# Fitting a nanobody to a HutD-family protein

The surface we are covering belongs to a HutD-family protein. It spans several strands, their neighbouring loops and a short helical stretch, with aromatic, small polar and charged side chains close together.

Here is the target: MVTILHLTPSDYQISTWSGGQTTQLFLSPKEGSYQDRTFDFRLSTATVEVETSDFSDLTGFHRILMPLNDSIRLTHQHKEVVLNPFQSYFFDGGDPVSSQGTCQDFNLIYKPSYQGHMSAISPYESATSQSRYQFIYALCPLTLQWETGQSQTLQTHELLVIEQASPLQEMTITFSPLQSGEQPIAIWTVLK

And here is our starting nanobody: QVQLQESGGGLVQPGGSLRLSCAASGSIDMFEFLGWYRQPPGKQREWVATIDAGGTLNYADSVKGRFAISRDNAKNTVYLQMNDLKPEDTAVYYCNADMGSHGSWGQGTQVTVSS

Predicted complex (target, then binder):
Amino acid sequence: MVTILHLTPSDYQISTWSGGQTTQLFLSPKEGSYQDRTFDFRLSTATVEVETSDFSDLTGFHRILMPLNDSIRLTHQHKEVVLNPFQSYFFDGGDPVSSQGTCQDFNLIYKPSYQGHMSAISPYESATSQSRYQFIYALCPLTLQWETGQSQTLQTHELLVIEQASPLQEMTITFSPLQSGEQPIAIWTVLK
Amino acid sequence: QVQLQESGGGLVQPGGSLRLSCAASGSIDMFEFLGWYRQPPGKQREWVATIDAGGTLNYADSVKGRFAISRDNAKNTVYLQMNDLKPEDTAVYYCNADMGSHGSWGQGTQVTVSS
């Protein structure tokens, strides 16, 4: 069975503080809590307004980070990695990682029992996966078209959550922007 | 980068009290969550208490009614008042400042509850 949930900004948990804003887009299970680590996965976006910071110690989780609007420099296990906008980076949540640079980011935190992937989607691109969860975050107004002929429209900053139970089926979705604009048009995140 | 330094740990008898302090090198109101975690001997680090940007307080069940988290933004300091201490509260206590993906941890302060 495939379950599709369409979320809008009014559905998100938004925290505003003097250093920026954090928007929790999705948390599973819904009764879980980030602060006491009682969750399987969390999808979020945030504004980072400090120039230098450490990533939180999330021992027992994996993480994927993607800056959205500015490059950042990571120090991970004594190595430097430069991430440009829309480049994703995987790391173990228990690893000491620090960053330099302010940005907006997209972040997935998940239990190792899942295999995560995150990428930015170009206009008219297709994405194929066989996964338990897919998340599509719209960066502009767009239309999703399934290979089955189904379609769905998302407005800017809306989220589509696609869940399927075993047995997992391969699914292909084509992304079309509703207006000319900047690349990319969506962030596509999967948990296998 | 904000640096955090805990103090106030020590040896105390069961039923006693301690107040932990966590001094920050910068503004603490720039974080979504401020909190305390602890690592008991031979165990993984566990959550104790959190205060969020809106002032909401949350506690682990094992410490509810005995511990109180607070903050003083003017002093950039987070506190943990620990009352009615029990031997199972023995741990290294860590201060944490967190914005979901980024944050800071202190070095820890030892609390030992023993007769």
């Amino acid at each position: 069975m495939v379950t599709i949930l369409h979320l809008t900004p009014s559905d998100y948990q938004i925290s505003t503080w003097s250093g920026g804003q954090t928007t929790q887009l999705f948390l599973s299970p819904k009764e879980g809590s980030y602060q006491d680590r009682t969750f399987d996965f969390r999808l979020s976006t945030a504004t980072v307004e400090v120039e230098t910071s450490d990533f939180s110690d999330l021992t027992g989780f994996h993480r994927i980070l993607m800056p959205l609007n500015d490059s950042i420099r990571l120090t991970h296990q004594h190595k430097e990695v430069v991430l440009n906008p829309f480049q994703s980076y995987f790391f173990d949540g228990g690893d000491p990682v620090s960053s330099q640079g302010t940005c907006q980011d997209f972040n997935l935190i998940y239990k190792p029992s899942y295999q995560g992937h995150m990428s930015a989607i170009s206009p008219y691109e297709s994405a194929t996966s066989q996964s338990r969860y897919q998340f599509i975050y719209a960066l502009c107004p767009l239309t999703l078209q399934w290979e089955t002929g189904q379609s769905q429209t998302l407005q800017t900053h809306e989220l589509l959550v696609i869940e399927q139970a075993s047995p997992l089926q391969e699914m292909t979705i084509t992304f079309s922007p509703l207006q000319s604009g900047e690349q990319p048009i969506a962030i596509w995140t999967v948990l296998k | 980068q904000v640096q955090l330094q805990e103090s106030g740990g020590g040896l105390v008898q069961p039923g006693g009290s301690l107040r932990l302090s966590c001094a920050a090198s910068g503004s603490i109101d720039m974080f979504e969550f401020l909190g305390w975690y602890r690592q008991p001997p031979g165990k993984q680090r566990e959550w104790v208490a959190t205060i969020d940007a809106g002032g909401t307080l949350n506690y682990a069940d094992s410490v509810k009614g005995r511990f109180a988290i607070s903050r003083d933004n003017a002093k950039n300091t987070v506190y943990l008042q620990m009352n009615d201490l029990k031997p199972e509260d023995t741990a290294v206590y860590y201060c944490n400042a967190d914005m979901g993906s980024h944050g800071s941890w202190g070095q820890g302060t030892q609390v030992t509850v023993s007769s």

Numbering runs sequentially along each chain and follows no antibody scheme. Every structure and outcome comes from computation, with nothing measured at the bench. Each step swaps binder residues in the parent sequence, meaning the best design so far.

## 1. Position 99

We begin in CDR3 with methionine 99 to arginine. The methionine rests against target Trp17.

The predicted loss is large. The model finds no reliable binding pose, perhaps because a charged tip suits this greasy spot poorly.

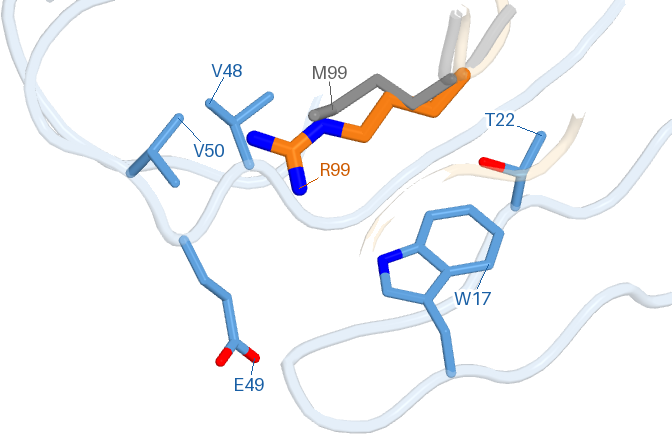
Methionine 99 to arginine near target Trp17, Val48 and Val50, with the old side chain gray, the new one orange and target residues blue. Here and below, any dashes link polar atoms that lie close in one sampled model; the text counts only contacts that most of the models share.

## 2. Position 32

In CDR1 we try glutamate 32 to aspartate. The glutamate hydrogen-bonds to target Ser15 and Thr22 and lies against Trp17.

By the score, this is far inferior, and the pose becomes uncertain. Aspartate keeps the charge but is one carbon shorter, so it probably cannot reach both hydroxyls.

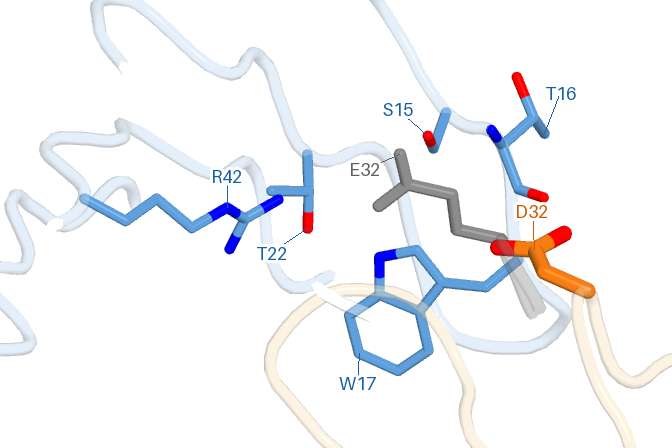
Glutamate 32 to aspartate, with target Ser15, Trp17 and Thr22.

## 3. Positions 98 and 99

Now we pair aspartate 98 to glutamate with methionine 99 to phenylalanine. The aspartate hydrogen-bonds to target Tyr34 and Ser56 and forms a salt bridge with Arg37, while the methionine touches Trp17.

We get a predicted gain, and this becomes the parent sequence. Glutamate keeps those bonds and adds packing against target Ser56. Phenylalanine reaches target Val50 and Ser53 as well as Trp17. Fuller packing plausibly outweighs some hydrogen bonds lost between CDR1 and target Ser18, though neither swap can claim the credit alone.

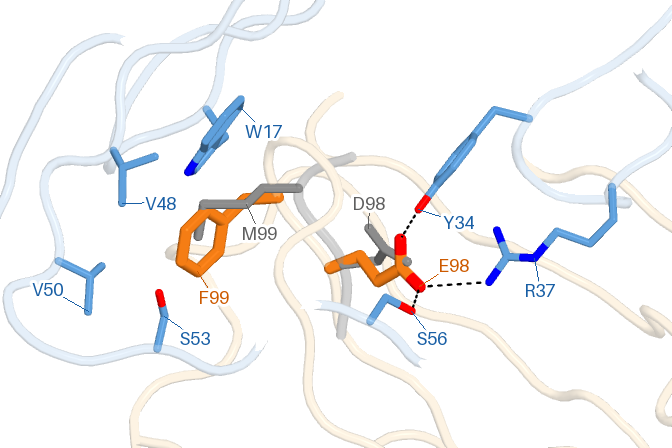
Aspartate 98 to glutamate and methionine 99 to phenylalanine, with target Trp17, Tyr34, Arg37 and Val50.

## 4. Positions 96, 101 and 102

This step combines asparagine 96 to isoleucine, serine 101 to threonine and histidine 102 to leucine. The asparagine grazes target Ser56. The serine hydrogen-bonds to target Arg42, Ser56 and Arg63, and the histidine sits against Val48, Ser53 and Phe55.

The trio is superior by the score, so we keep it. Isoleucine makes no lasting contact. Threonine retains bonds to target Ser56 and Arg63 and adds packing against Tyr34, Arg63 and Ile109. Leucine gives up a hydrogen bond to target Ser53 but covers histidine's patch plus Asp54. Added nonpolar contact may explain the joint result.

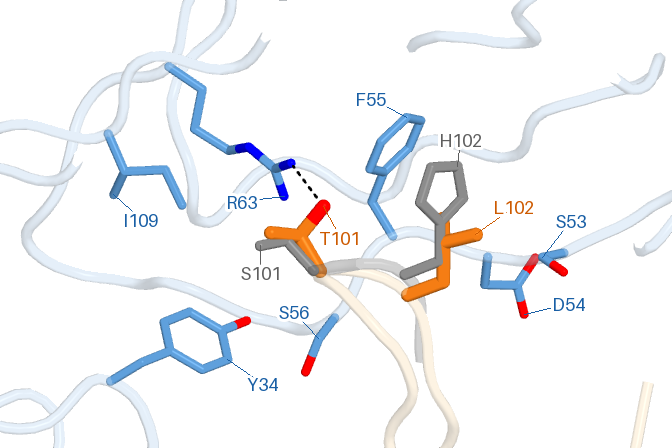
Serine 101 to threonine and histidine 102 to leucine, with target Tyr34, Phe55, Arg63 and Ile109.

## 5. Position 100

Next comes glycine 100 to alanine. The glycine only brushes target Trp17, Thr22 and Tyr34.

A predicted gain follows, and alanine joins the parent sequence. It packs against target Trp17, while binder Glu98 recovers a bond to target Tyr34 lost in the previous step. The methyl group probably fills a small gap and may steady the loop.

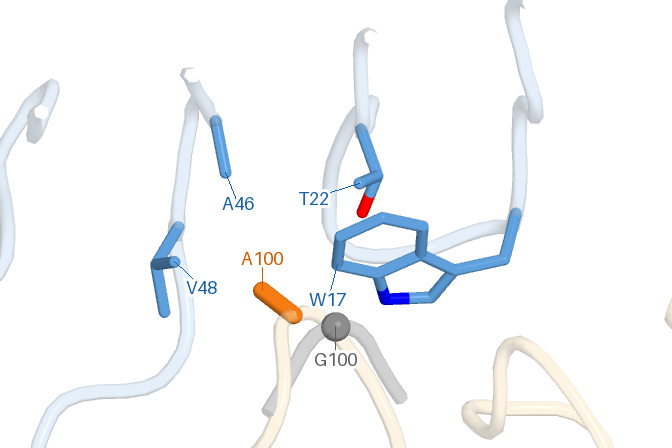
Glycine 100 to alanine, with target Trp17, Thr22, Ala46 and Val48.

## 6. Position 32

We turn to glutamate 32 to tryptophan, replacing the acid that bonds to target Ser15 and Thr22.

The variant is far inferior by the score, with no dependable pose. A bulky ring cannot accept those hydrogen bonds. Together with the aspartate result, this suggests the site needs both a polar tip and the right reach.

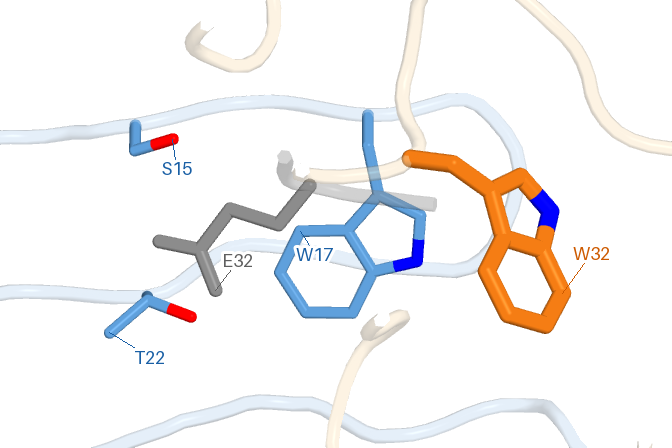
Glutamate 32 to tryptophan, overlaid on the parent's pose beside target Ser15, Trp17 and Thr22.

## 7. Positions 31, 52 and 99

Here we make phenylalanine 31 to tyrosine, aspartate 52 to serine and phenylalanine 99 to isoleucine. The first two residues skim target Trp17 and Gln35, respectively. The third packs against target Trp17, Val48 and Val50.

Together they bring a large predicted loss. Tyrosine remains peripheral, serine holds no steady contact, and isoleucine keeps only target Trp17. That shrunken contact is a likely cause, although the swaps are not separated.

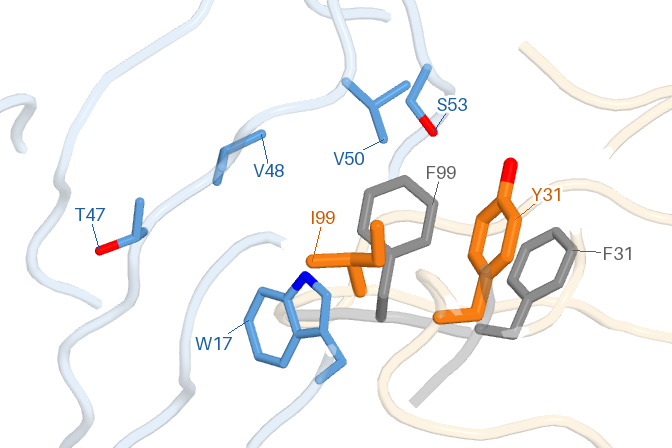
Phenylalanine 99 to isoleucine and phenylalanine 31 to tyrosine, with target Trp17, Val48 and Val50.

## 8. Position 103

Consider glycine 103 to threonine. The glycine forms a backbone-to-backbone hydrogen bond with target Asp54.

The score places this far below the parent sequence, and no convincing pose emerges. A branched side chain may crowd the close approach of the two backbones.

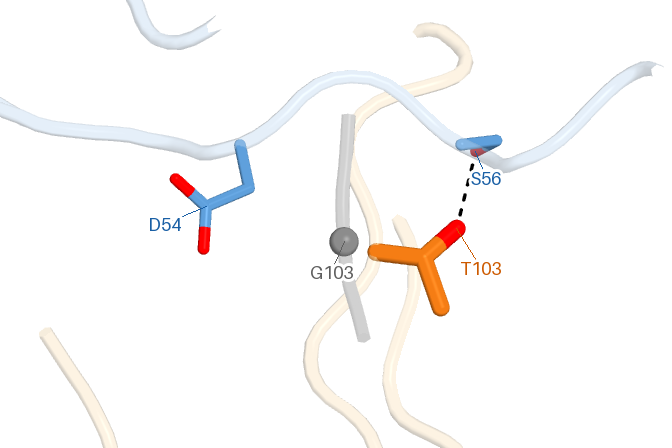
Glycine 103 to threonine, with target Asp54 and Ser56.

## 9. Positions 98, 100 and 102

We combine glutamate 98 to serine, alanine 100 to threonine and leucine 102 to tryptophan. On the target, glutamate engages Tyr34, Arg37 and Ser56, alanine touches Trp17, and leucine covers Val48 and Ser53 through Phe55.

The predicted loss is severe, leaving no trustworthy pose. Serine cannot make the salt bridge, and the two larger residues may overfill their sites. Any of these could be responsible.

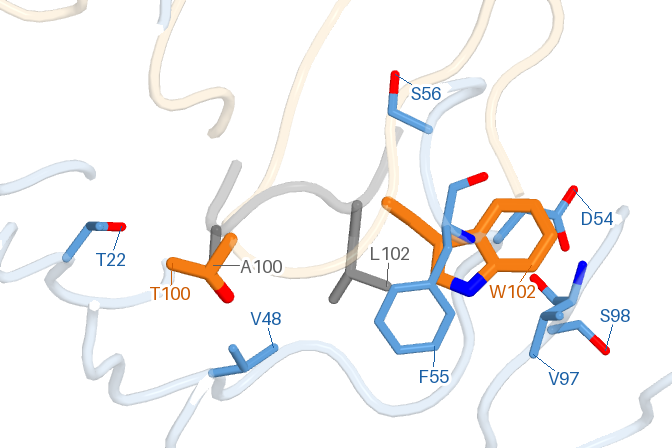
Leucine 102 to tryptophan and alanine 100 to threonine, overlaid on the parent's pose near target Thr22, Val48 and Phe55.

## 10. Positions 33 and 50

Now take phenylalanine 33 to leucine with threonine 50 to valine, the latter in CDR2. Both original residues lean on target Gln35, and the phenylalanine also meets Tyr34.

This pair is much inferior by the score. Leucine loses target Tyr34, and valine hardly reaches Gln35, so the hold on the helical stretch appears to loosen.

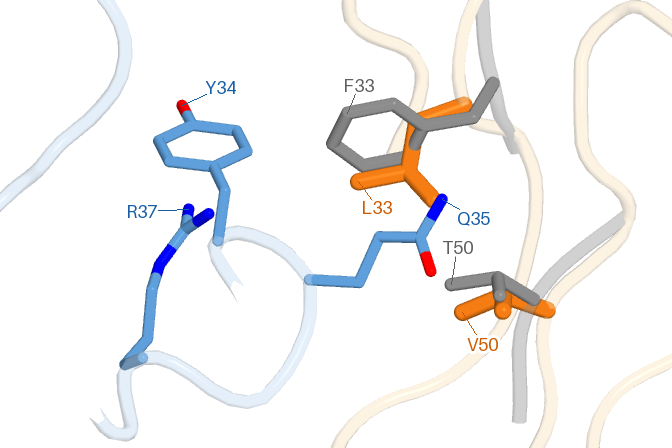
Phenylalanine 33 to leucine and threonine 50 to valine, with target Tyr34, Gln35 and Arg37.

## 11. Position 33

We then make phenylalanine 33 to leucine alone, replacing the ring against target Tyr34 and Gln35.

There is a plain predicted loss, though smaller than the pair's. Leucine again misses target Tyr34, and binder Thr50 slips off target Gln35. The ring seems to matter in itself, and valine probably added to the previous loss.

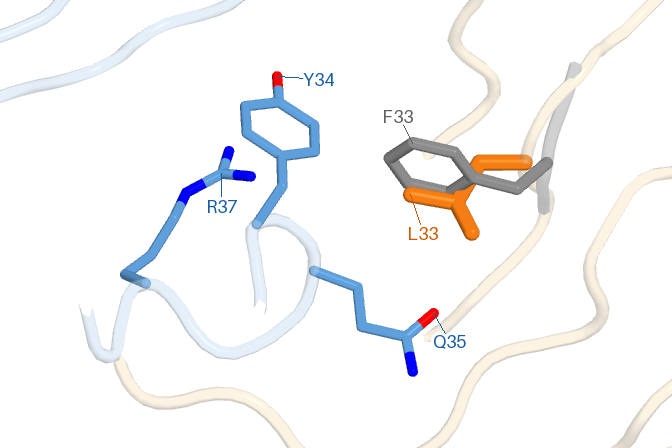
Phenylalanine 33 to leucine, with target Tyr34, Gln35 and Arg37.

## 12. Positions 31 and 50

Our next swaps are phenylalanine 31 to tyrosine and threonine 50 to asparagine. The phenylalanine grazes target Trp17, and the threonine packs against Gln35.

By the score, the result is inferior. Tyrosine stays marginal, while asparagine scarcely meets target Gln35. Threonine's shape and hydroxyl may both count, though tyrosine could share the blame.

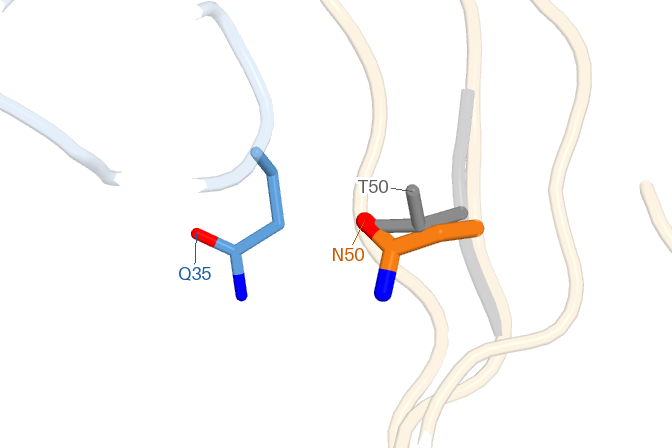
Threonine 50 to asparagine, with target Gln35.

## 13. Positions 50 and 101

We try threonine 50 to glutamate with threonine 101 to lysine. The first threonine touches target Gln35. The second contacts target Tyr34 and hydrogen-bonds to Ser56, Arg63 and Asn107.

The prediction is a heavy loss, with the pose unresolved. Lysine would bring positive charge near target Arg42 and Arg63, and glutamate may be too long for its site. We cannot separate the two effects.

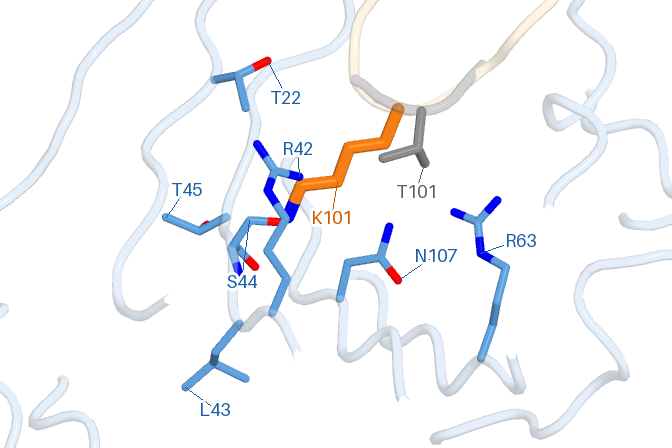
Threonine 101 to lysine, overlaid on the parent's pose near target Arg42, Arg63 and Asn107.

## 14. Positions 31 and 33

In CDR1 we pair phenylalanine 31 to methionine with phenylalanine 33 to isoleucine. The first ring brushes target Trp17, and the second rests on Tyr34 and Gln35.

This design is far inferior by the score and has no credible pose. Given the leucine result, removing the ring at 33 is a reasonable suspect, though methionine may contribute.

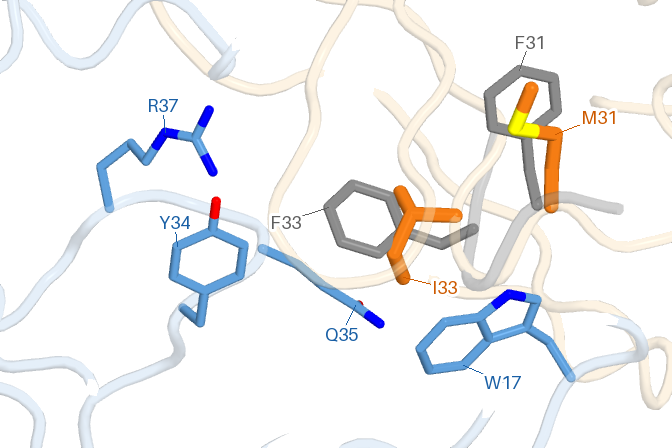
Phenylalanine 33 to isoleucine and phenylalanine 31 to methionine, overlaid on the parent's pose with target Trp17, Tyr34 and Gln35.

## 15. Position 58

In CDR2 we make asparagine 58 to arginine. The asparagine has only glancing contact with target Gln35.

The swap yields a predicted gain and enters the parent sequence. Arginine merely skims target Ser33 and Gln35, so the contacts do not explain the improvement.

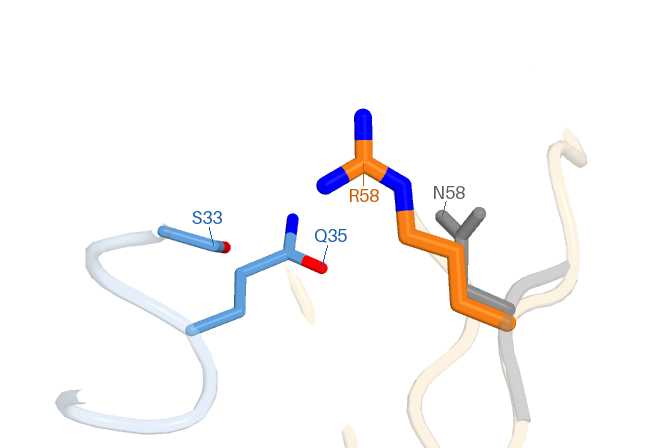
Asparagine 58 to arginine, with target Ser33 and Gln35.

## 16. Positions 99 and 103

Here are phenylalanine 99 to isoleucine and glycine 103 to serine. The phenylalanine covers target Trp17, Val50 and Ser53, and the glycine bonds to the backbone of Asp54.

We see a large predicted loss. Serine keeps that bond and adds others to target Ser53 and Ser56, but isoleucine loses Ser53, and binder Gln1 loses its bonds to target Ser53 and Asp54. The new bonds apparently cannot offset the disruption, whichever swap causes it.

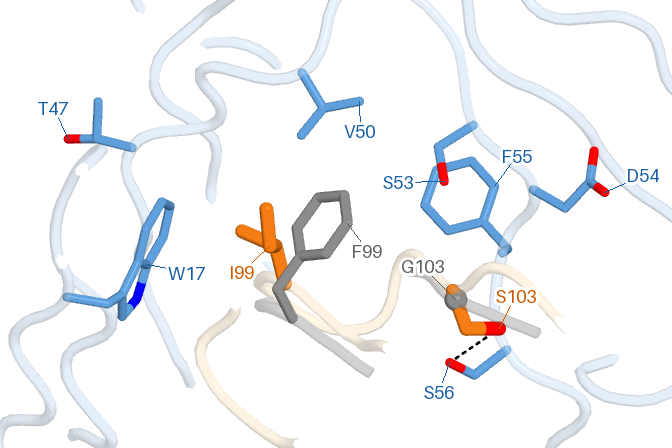
Glycine 103 to serine and phenylalanine 99 to isoleucine, with target Trp17, Ser53, Asp54 and Ser56.

## 17. Position 101

We try threonine 101 to proline. The threonine touches target Tyr34 and hydrogen-bonds to Arg63 and the backbone of Ser56.

Proline is greatly inferior by the score. It keeps the backbone bond and packs against target Phe55, Asn107 and Ile109, but loses Tyr34 and Arg63. The missing hydroxyl and the rigid ring may both be costly.

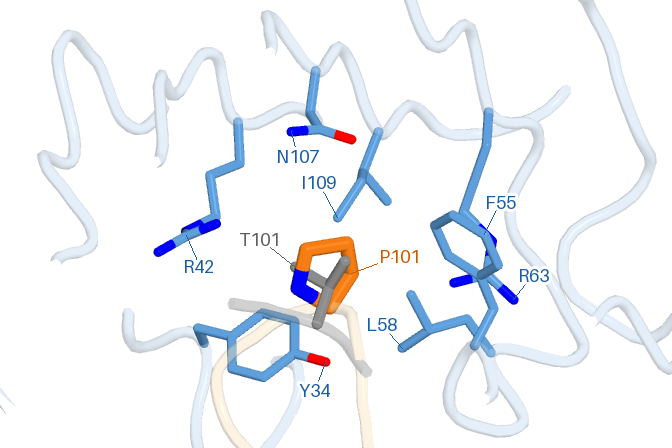
Threonine 101 to proline, with target Tyr34, Phe55, Arg63 and Ile109.

## What this target wants

The best design comes from step 15 and carries the swaps of steps 3, 4, 5 and 15. It is far superior to the start by the score, with a confidently predicted interface.

Its sequence is: QVQLQESGGGLVQPGGSLRLSCAASGSIDMFEFLGWYRQPPGKQREWVATIDAGGTLRYADSVKGRFAISRDNAKNTVYLQMNDLKPEDTAVYYCIAEFATLGSWGQGTQVTVSS

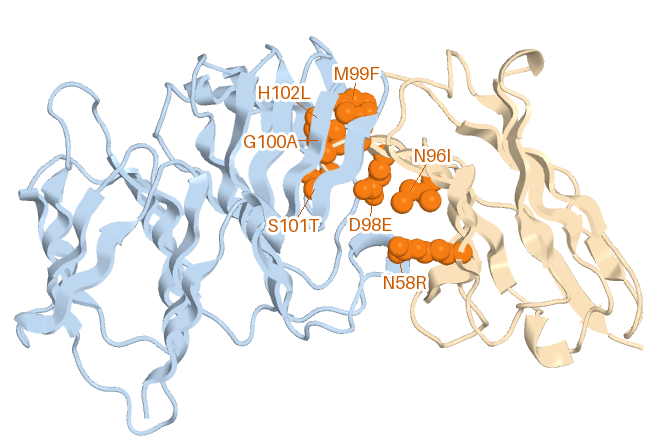
The final complex, with the target pale blue, the binder pale orange and side chains that differ from the start as orange spheres.

The predictions favor a closely fitted CDR3. The binder's Glu98 supplies an acid for target Arg37, and its Phe99 and Ala100 offer a broad ring and a small methyl near target Trp17. Binder Thr101 brings a compact hydroxyl to target Arg63, Leu102 covers target Val48 and Phe55, and Gly103 lets the backbone meet target Asp54. Several of these arrived together, so their individual worth is uncertain.

Outside CDR3, the predictions favor a full-length glutamate at binder position 32 for target Ser15 and Thr22, an aromatic ring at 33 for target Tyr34, and threonine at 50 for target Gln35. Arginine at 58 is preferred for reasons that remain unclear.

They argue against shortening or enlarging binder Glu32, removing the ring at 33, and placing arginine at 99, proline at 101 or threonine at 103. Combinations with isoleucine at 99 or lysine at 101 also fare poorly. On this surface, the predictions favor adding snug nonpolar contact while keeping the key polar partners within reach.